# Nanobody recognition of the quinol monooxygenase YgiN

The target was the quinol monooxygenase YgiN from *Pedobacter cryoconitis*.

Target sequence: MITYITKFQSDGAESSAALKSIFAELQKNTPLEPGCISYQVYTTENHPDLFYILEKWQSQQDFEGHLEVIRAGSYIEKASEYITEAIESIKLLEFN

Starting nanobody, numbered sequentially along the chain: QVQLVETGGGLVQPGGSLRLSCAASGFRFRLVDMGWARQVPGKGLEWVSYIETNGNTYYQDSVKGRFTISRDNAKSTVYLQMNSLKPEDTAVYYCATVLRLGEDDIYLMSWGQGTQVTVSS

Structure prediction before any mutation:
């Protein structure tokens, strides 16, 4: 099982609305991809322009299949127009 | 729309040098990691070098010490200085946007049409 959390920092209502439109598409379609266990976009209580995506995949190969969807749709480049900091993505390991 | 335009390729003798340039547009260049990949005929793309938004640089072992990547955020341009060229460096070189998810997990997201580098003795 592969878990990633990705941070997106925006700087205002218009940029945040554009990011939400991108995220809505990904949140709708990504769970239909092979091996997607979960895919959820989060906002935060006190920071309306801060977003996190938490995603879980059956295998690394399934996650790499998702990266091909991201590449084909140019989602990294599209999101870059609406952020103020480089996108940060971190692989999470379960604590046991 | 993302555009990446590579220039600077050509024919060079072994031991020679070339400097590749990549003009980028259609995205916030300063917020995206960038790199160079190459394709030997009949093979897929493989990364050569990449440079993070913070300026940190990384190189494939086969090019370390010979190639230098740099970026100019004001010009939205990435460079690859290639020194001590060898015949095995012959390939089409592509400028790319990069996503790195591990030490050796480099993913090319978008790339241009490429520029041919031919090293021939």

Every structure and outcome described here was a computed prediction, and none was measured in a laboratory.

## CDR1 and CDR3 along the target's helices and adjoining loop

The first trial put glutamine in place of Arg30 in the binder's CDR1, an edit that seemed not to matter for predicted binding. Arginine had only grazed the target's loop residue Thr84, and glutamine made no lasting contact. The binder's Phe27 also lost a backbone hydrogen bond to the target's Glu81, at no evident cost. The starting design remained the parent sequence, the best so far and the basis for the next edit.

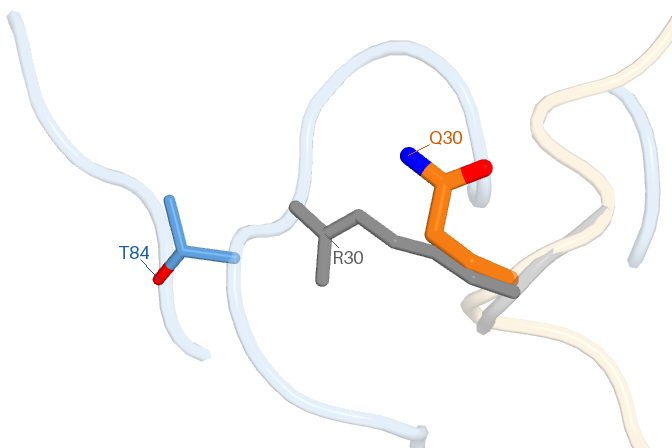
Glutamine (orange) in place of Arg30 (gray), with the target's Thr84 (blue). These views use one predicted model apiece and draw its polar contacts as dashes; the text goes by what most predictions agree on, which may be fewer bonds.

With leucine in place of Tyr107 in CDR3, the nanobody was predicted to bind more weakly than the parent sequence. Tyrosine had rested against the target's Glu64 and Leu67 and hydrogen-bonded to the glutamate. Leucine kept only the Leu67 contact, which suggested that it covered too little of this helix. Tyrosine stayed.

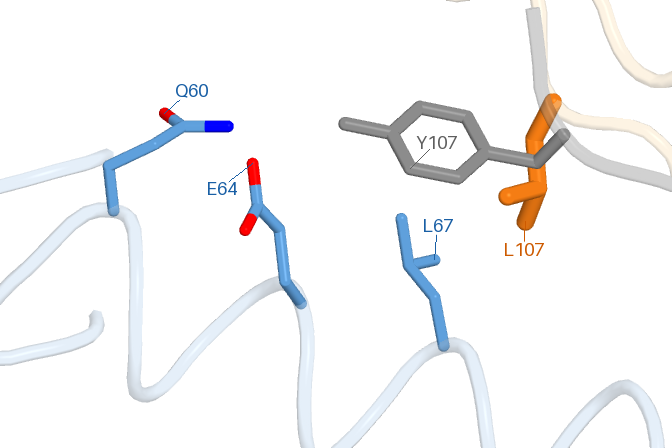
Leucine in place of Tyr107, with the target's Gln60, Glu64 and Leu67.

With asparagine in place of Phe27 in CDR1, the modelled binder held the target far less firmly, and the edit was dropped. Phenylalanine had lain against the target's helical Glu77, whereas asparagine merely brushed Glu81. The binder's neighbouring Arg28 lost its backbone hydrogen bonds to the target's Ser80 and Glu81, so the ring probably helped to position this stretch of CDR1.

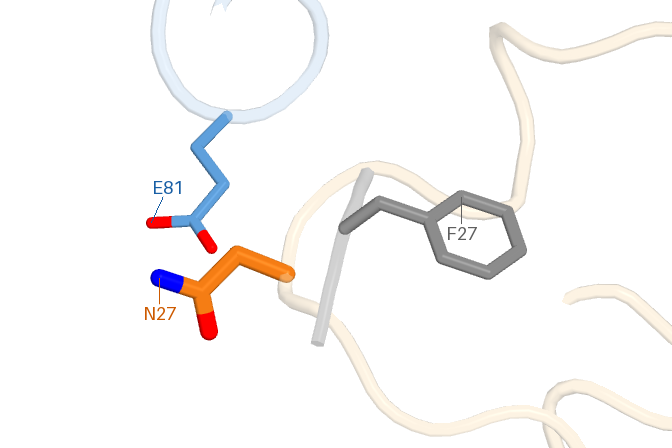
Asparagine in place of Phe27, with the target's Glu81 and the old binder laid onto the new pose.

Leucine in place of Met109 in CDR3 improved predicted binding. Both side chains nestled against the target's Arg71 and Ile76, so the local contacts did not explain the gain. Elsewhere, the binder's Leu99 met the target's Ile87, and its Arg100 formed a salt bridge with Glu88, although Phe27, Arg28 and Tyr107 gave up hydrogen bonds. The branched side chain may have seated CDR3 differently. This variant became the parent sequence.

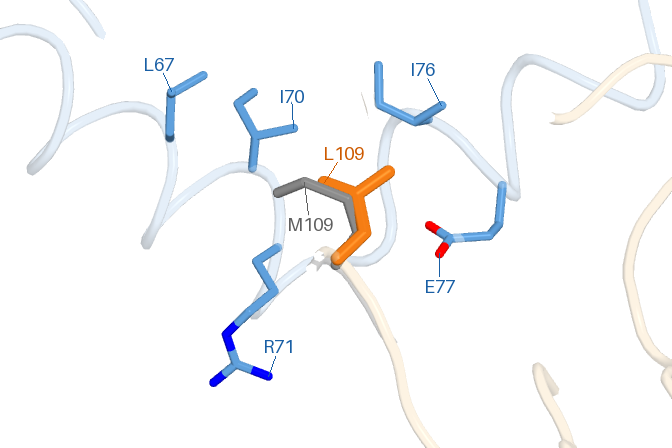
Leucine in place of Met109, with the target's Leu67, Ile70, Arg71, Ile76 and Glu77.

For the variant with glycine in place of Ser110, at the end of CDR3, predicted affinity fell. Serine had hydrogen-bonded to the target's Glu77, while glycine only skimmed Arg71, and the binder's Leu109 slipped off that arginine. Removing a hydroxyl suited to the carboxylate was the likely cost, and serine was kept.

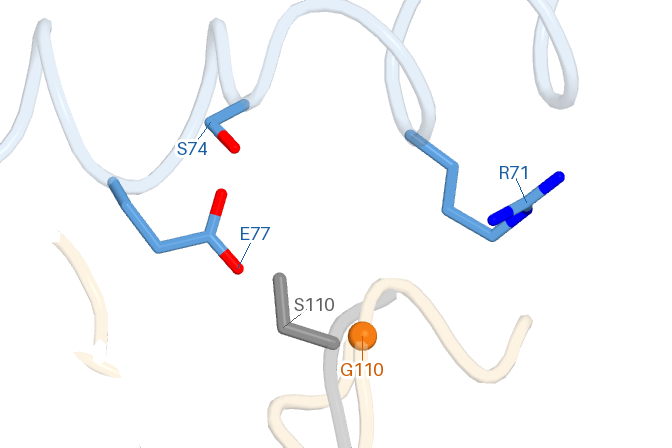
Glycine in place of Ser110, with the target's Arg71, Ser74 and Glu77.

When CDR3 received aspartate in place of Gly102, valine in place of Tyr107 and lysine in place of Ser110, binding was expected to be far poorer. In the parent sequence, Tyr107 lay against the target's Leu67 and Arg71 and hydrogen-bonded to Glu68, but valine scarcely reached Leu67. Lysine traded the bond to the target's Glu77 for bonds to Ser74 and the Arg71 backbone. Position 102 stayed marginal, and the binder's Arg100 lost its salt bridge. No single edit could be blamed, and none was carried forward.

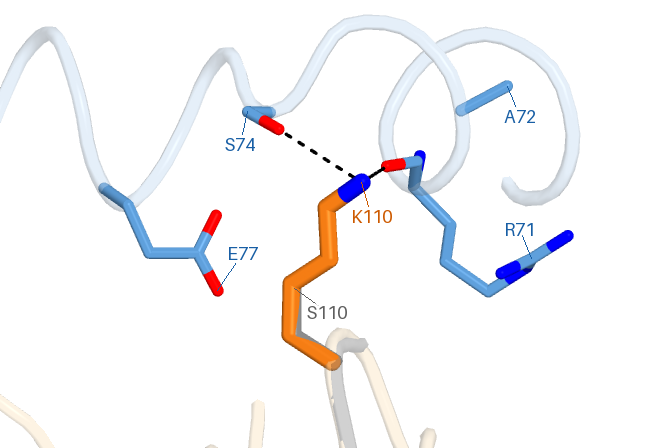
Lysine in place of Ser110, with the target's Arg71, Ala72, Ser74 and Glu77.

## The target's surface from Arg71 to Glu88

Tryptophan in place of Asp33 in CDR1 seemed to hurt predicted binding and was set aside. Aspartate had hardly touched the target's Ala86 and Ile87, whereas the indole pressed against Ala86 and Glu88. Farther away, the binder's Leu101 gained the target's Tyr4 and its Leu109 lost Arg71. These contacts gave no clear reason for the decline.

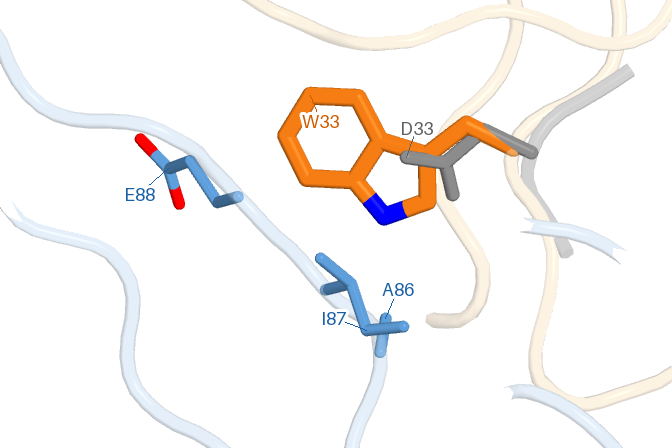
Tryptophan in place of Asp33, with the target's Ala86, Ile87 and Glu88.

A binder with lysine in place of Arg28 in CDR1 was computed to bind more weakly than the parent sequence. Lysine preserved the positive charge and the contacts with the target's Ser80 and Glu81, hydrogen bonds included, so nothing at this position accounted for the result. The only loss was again between the binder's Leu109 and the target's Arg71. Arg28 was retained.

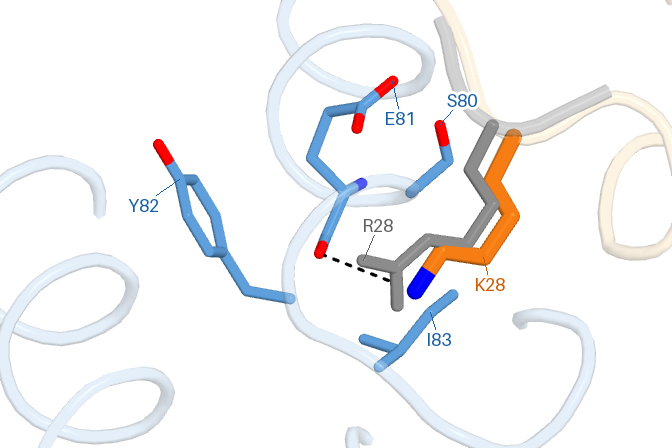
Lysine in place of Arg28, with the target's Ser80, Glu81, Tyr82 and Ile83.

With tyrosine in place of Arg28 and valine in place of Leu31 in CDR1, plus isoleucine in place of Leu101 in CDR3, the modelled binder held the target less firmly. Tyrosine lacked arginine's hydrogen bond to the backbone of the target's Glu81. Valine added a contact with the target's Ser80, and isoleucine exchanged Leu67 for Tyr4. The binder's Thr97, Leu99 and Arg100 also lost packing. The trial could not separate these effects, and the parent sequence stood.

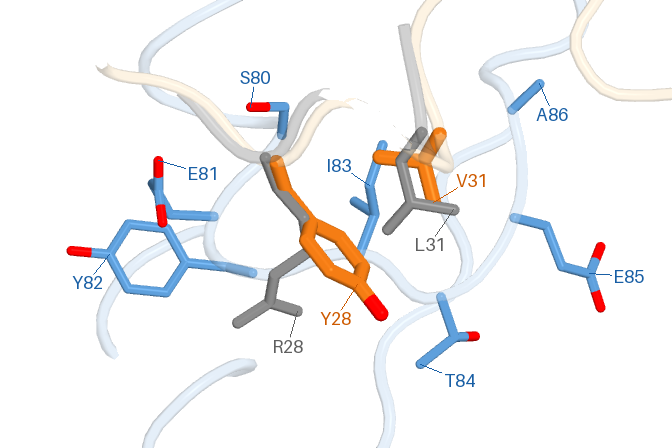
Valine in place of Leu31 and tyrosine in place of Arg28, with the target's Ser80 through Ala86.

Arginine in place of Ser110 in CDR3 worsened predicted binding greatly and was discarded. It replaced serine's hydrogen bond with a salt bridge to the target's Glu77, and also bonded to Ser74 and the Arg71 backbone. However, the binder's Thr97 and Leu109 no longer sat snugly against Glu77 and Arg71, respectively. Together with the glycine result, this suggested a site that suited a small hydrogen-bonding group better than a long one of complementary charge.

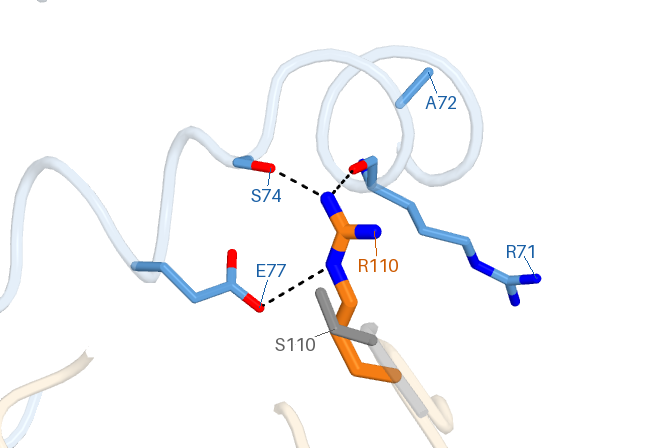
Arginine in place of Ser110, with the target's Arg71, Ala72, Ser74 and Glu77.

For the variant with isoleucine in place of Leu31 in CDR1, predicted affinity stayed about level. Leucine had spanned the target's loop residues Ile83, Thr84 and Glu85, and isoleucine let go of the last. The binder's Arg28 regained a hydrogen bond to the Ile83 backbone, while its Leu109 left the target's Arg71. The parent sequence was unchanged.

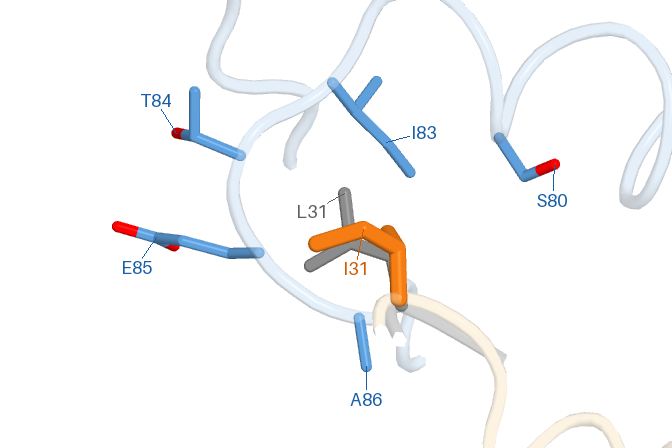
Isoleucine in place of Leu31, with the target's Ser80 and Ile83 through Ala86.

When valine in place of Leu31 was the only edit, binding was expected to be better, and this variant became the parent sequence. Valine kept all of leucine's loop contacts and added the target's Ser80, perhaps because a shorter side chain let CDR1 settle closer. The changes elsewhere matched those seen with isoleucine, so losing the contact between the binder's Leu109 and the target's Arg71 did not by itself signal a poorer design. The earlier combination containing valine had concealed a useful edit.

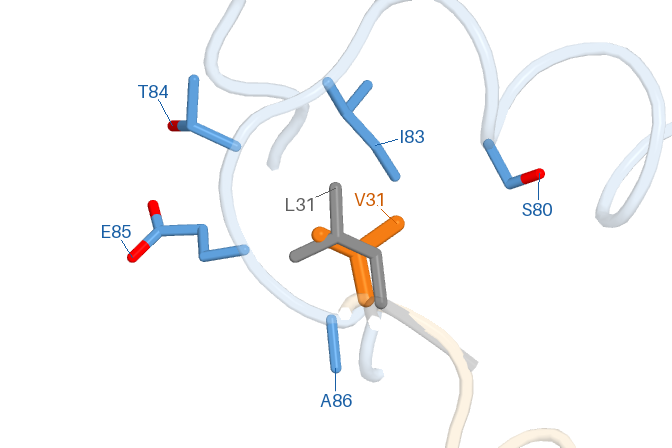
Valine in place of Leu31, with the target's Ser80 and Ile83 through Ala86.

## CDR3 on the helical face

Asparagine in place of Asp105, phenylalanine in place of Tyr107 and serine in place of Leu109, made together in CDR3, seemed to help predicted binding. Asparagine lightly touched the target's Tyr4 and Gln60, where aspartate had found no stable partner. Phenylalanine gave up tyrosine's hydrogen bonds to the target's Glu68 but added the nonpolar Ile70 to its contacts with Leu67 and Arg71. Serine stayed against the target's Ile76 and gained a hydrogen bond to Glu77.

Nearby, the binder's Leu101 gained packing and a backbone hydrogen bond with the target's Tyr4, and its Leu99 reached Ser89, while its Arg100 released Glu88 and Ser89. The credit belonged to the set of edits, and all three entered the parent sequence.

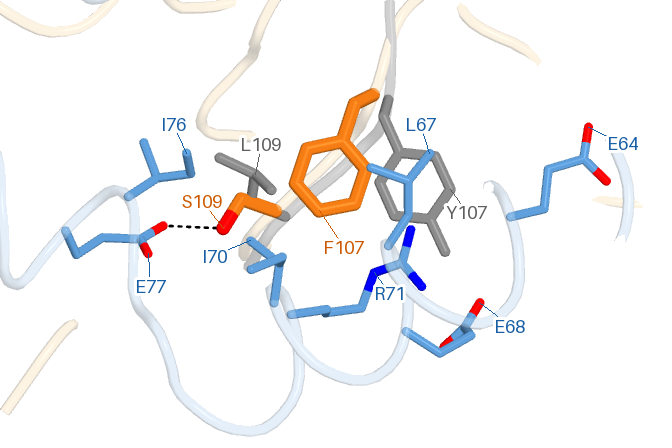
Phenylalanine in place of Tyr107 and serine in place of Leu109, with target residues including Leu67, Glu68, Ile70, Arg71, Ile76 and Glu77.

## CDR1 where helix meets loop

With tyrosine in place of Arg30, the nanobody was predicted to bind about as strongly as the parent sequence. Like glutamine before it, tyrosine lost the faint contact with the target's Thr84 and found no other, consistent with a position outside the interface proper. The binder's Thr53 newly met the target's Ala86, but the edit was not kept.

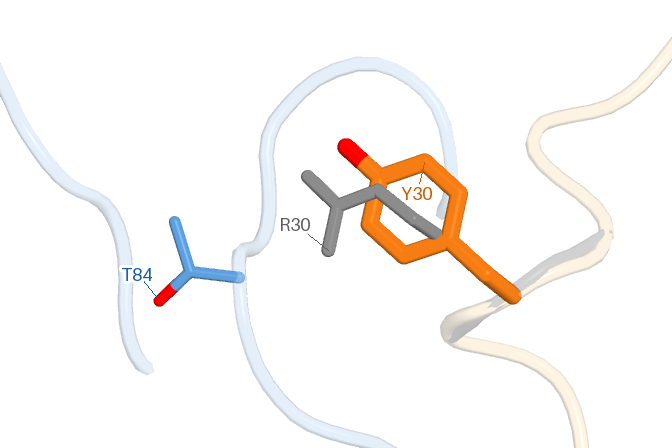
Tyrosine in place of Arg30, with the target's Thr84.

With asparagine in place of Arg28, the modelled binder held the target about as firmly, and arginine stayed. The residue's backbone still bonded to the target's Ser80 and Glu81, while the shorter side chain bonded to the backbone of Ser80 instead of Glu81 and Ile83. Positive charge thus appeared unnecessary here, just as lysine in an earlier parent sequence had suggested it was insufficient.

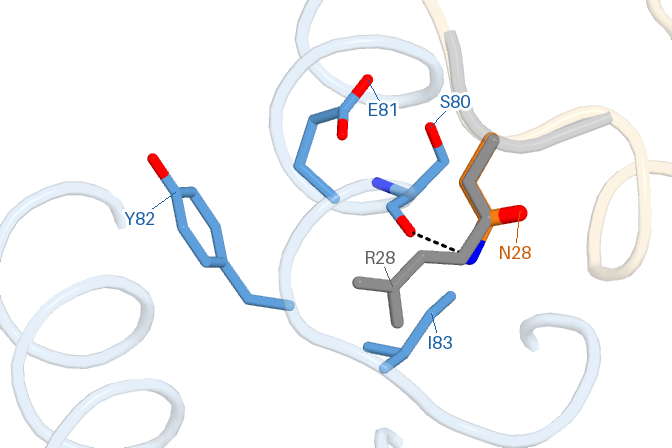
Asparagine in place of Arg28, with the target's Ser80, Glu81, Tyr82 and Ile83.

Methionine in place of Val31 left predicted binding about the same and was not adopted. It touched the same target residues as valine, while contacts shifted around the binder's Thr53 and CDR3. Small size alone therefore seemed not to explain valine's advantage. Contact with the target's Ser80, which valine and methionine made and leucine and isoleucine lacked, fitted the series better.

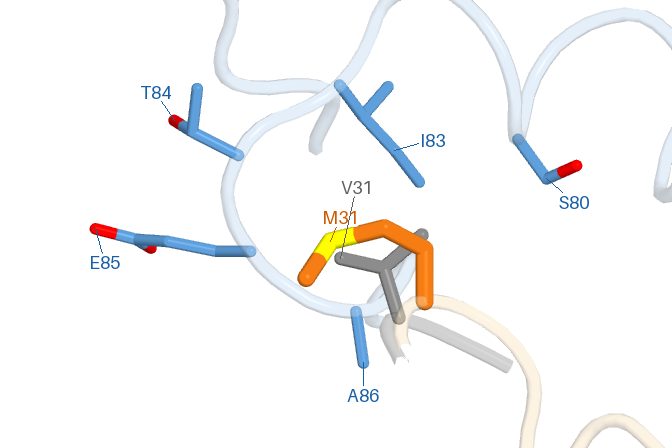
Methionine in place of Val31, with the target's Ser80 and Ile83 through Ala86.

## CDR3 beside the target's Ile76 and Glu77

For the variant with glutamine in place of Ser109, predicted affinity fell, and serine remained. Glutamine kept the contact with the target's Ile76 and formed hydrogen bonds with Ile70 and Arg71, but lost the bond to Glu77. The binder's Arg100 recovered its salt bridge, while its Thr97, Leu99 and Leu101 lost interactions. The longer side chain may have undone the CDR3 arrangement that had accompanied serine.

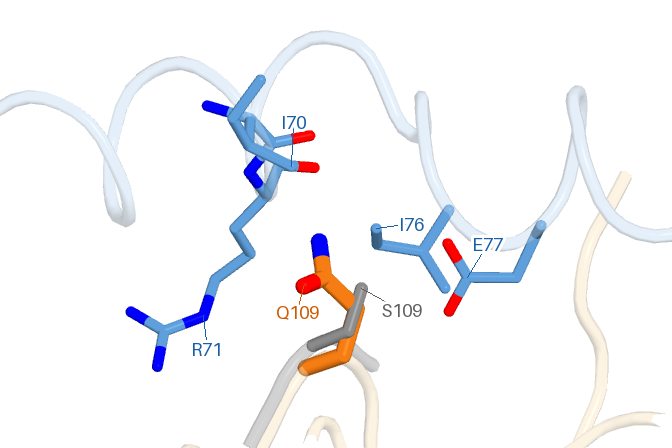
Glutamine in place of Ser109, with the target's Ile70, Arg71, Ile76 and Glu77.

## The whole interface

The best design carried valine in place of Leu31, asparagine in place of Asp105, phenylalanine in place of Tyr107 and serine in place of Met109. It was predicted to bind far better than the starting nanobody, and its interface was modelled with confidence.

Final sequence: QVQLVETGGGLVQPGGSLRLSCAASGFRFRVVDMGWARQVPGKGLEWVSYIETNGNTYYQDSVKGRFTISRDNAKSTVYLQMNSLKPEDTAVYYCATVLRLGEDNIFLSSWGQGTQVTVSS

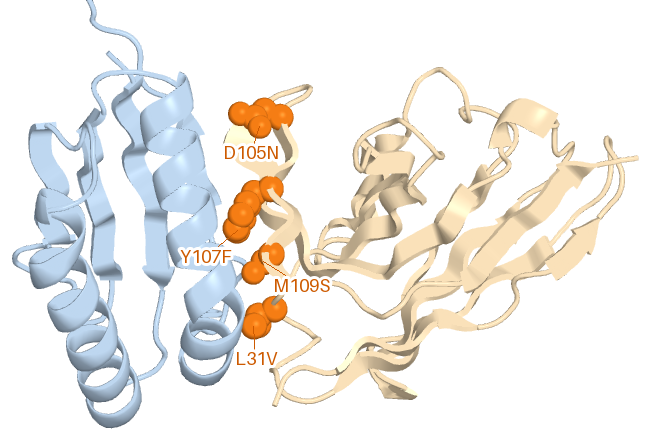
The final complex, with the target pale blue, the binder pale orange and the side chains that differ from the start as orange spheres.

In CDR3, the predictions favored small hydroxyl-bearing residues, Thr97, Ser109 and Ser110, around the target's Glu77. They also favored an aromatic ring at binder position 107, over the target's Leu67, Ile70 and Arg71. The binder's nonpolar Leu99 covered the target's Ile87 and Ser89, and its Leu101 covered Tyr4, Phe63 and Leu67, although neither leucine was varied alone.

In CDR1, the predictions favored phenylalanine at 27, arginine or asparagine at 28 with its backbone bonded to the target's Ser80 and Glu81, and valine or methionine at 31, spanning Ser80 and the adjoining loop. Position 30 tolerated both replacements tried.

The predictions weighed most heavily against asparagine at binder position 27, arginine at 110, and the combination of aspartate at 102, valine at 107 and lysine at 110. They also disfavored lysine at 28, tryptophan at 33, leucine at 107, glutamine at 109 and glycine at 110. Beside the target's Glu77, they preferred a compact hydrogen-bond donor even when a longer side chain offered more contacts.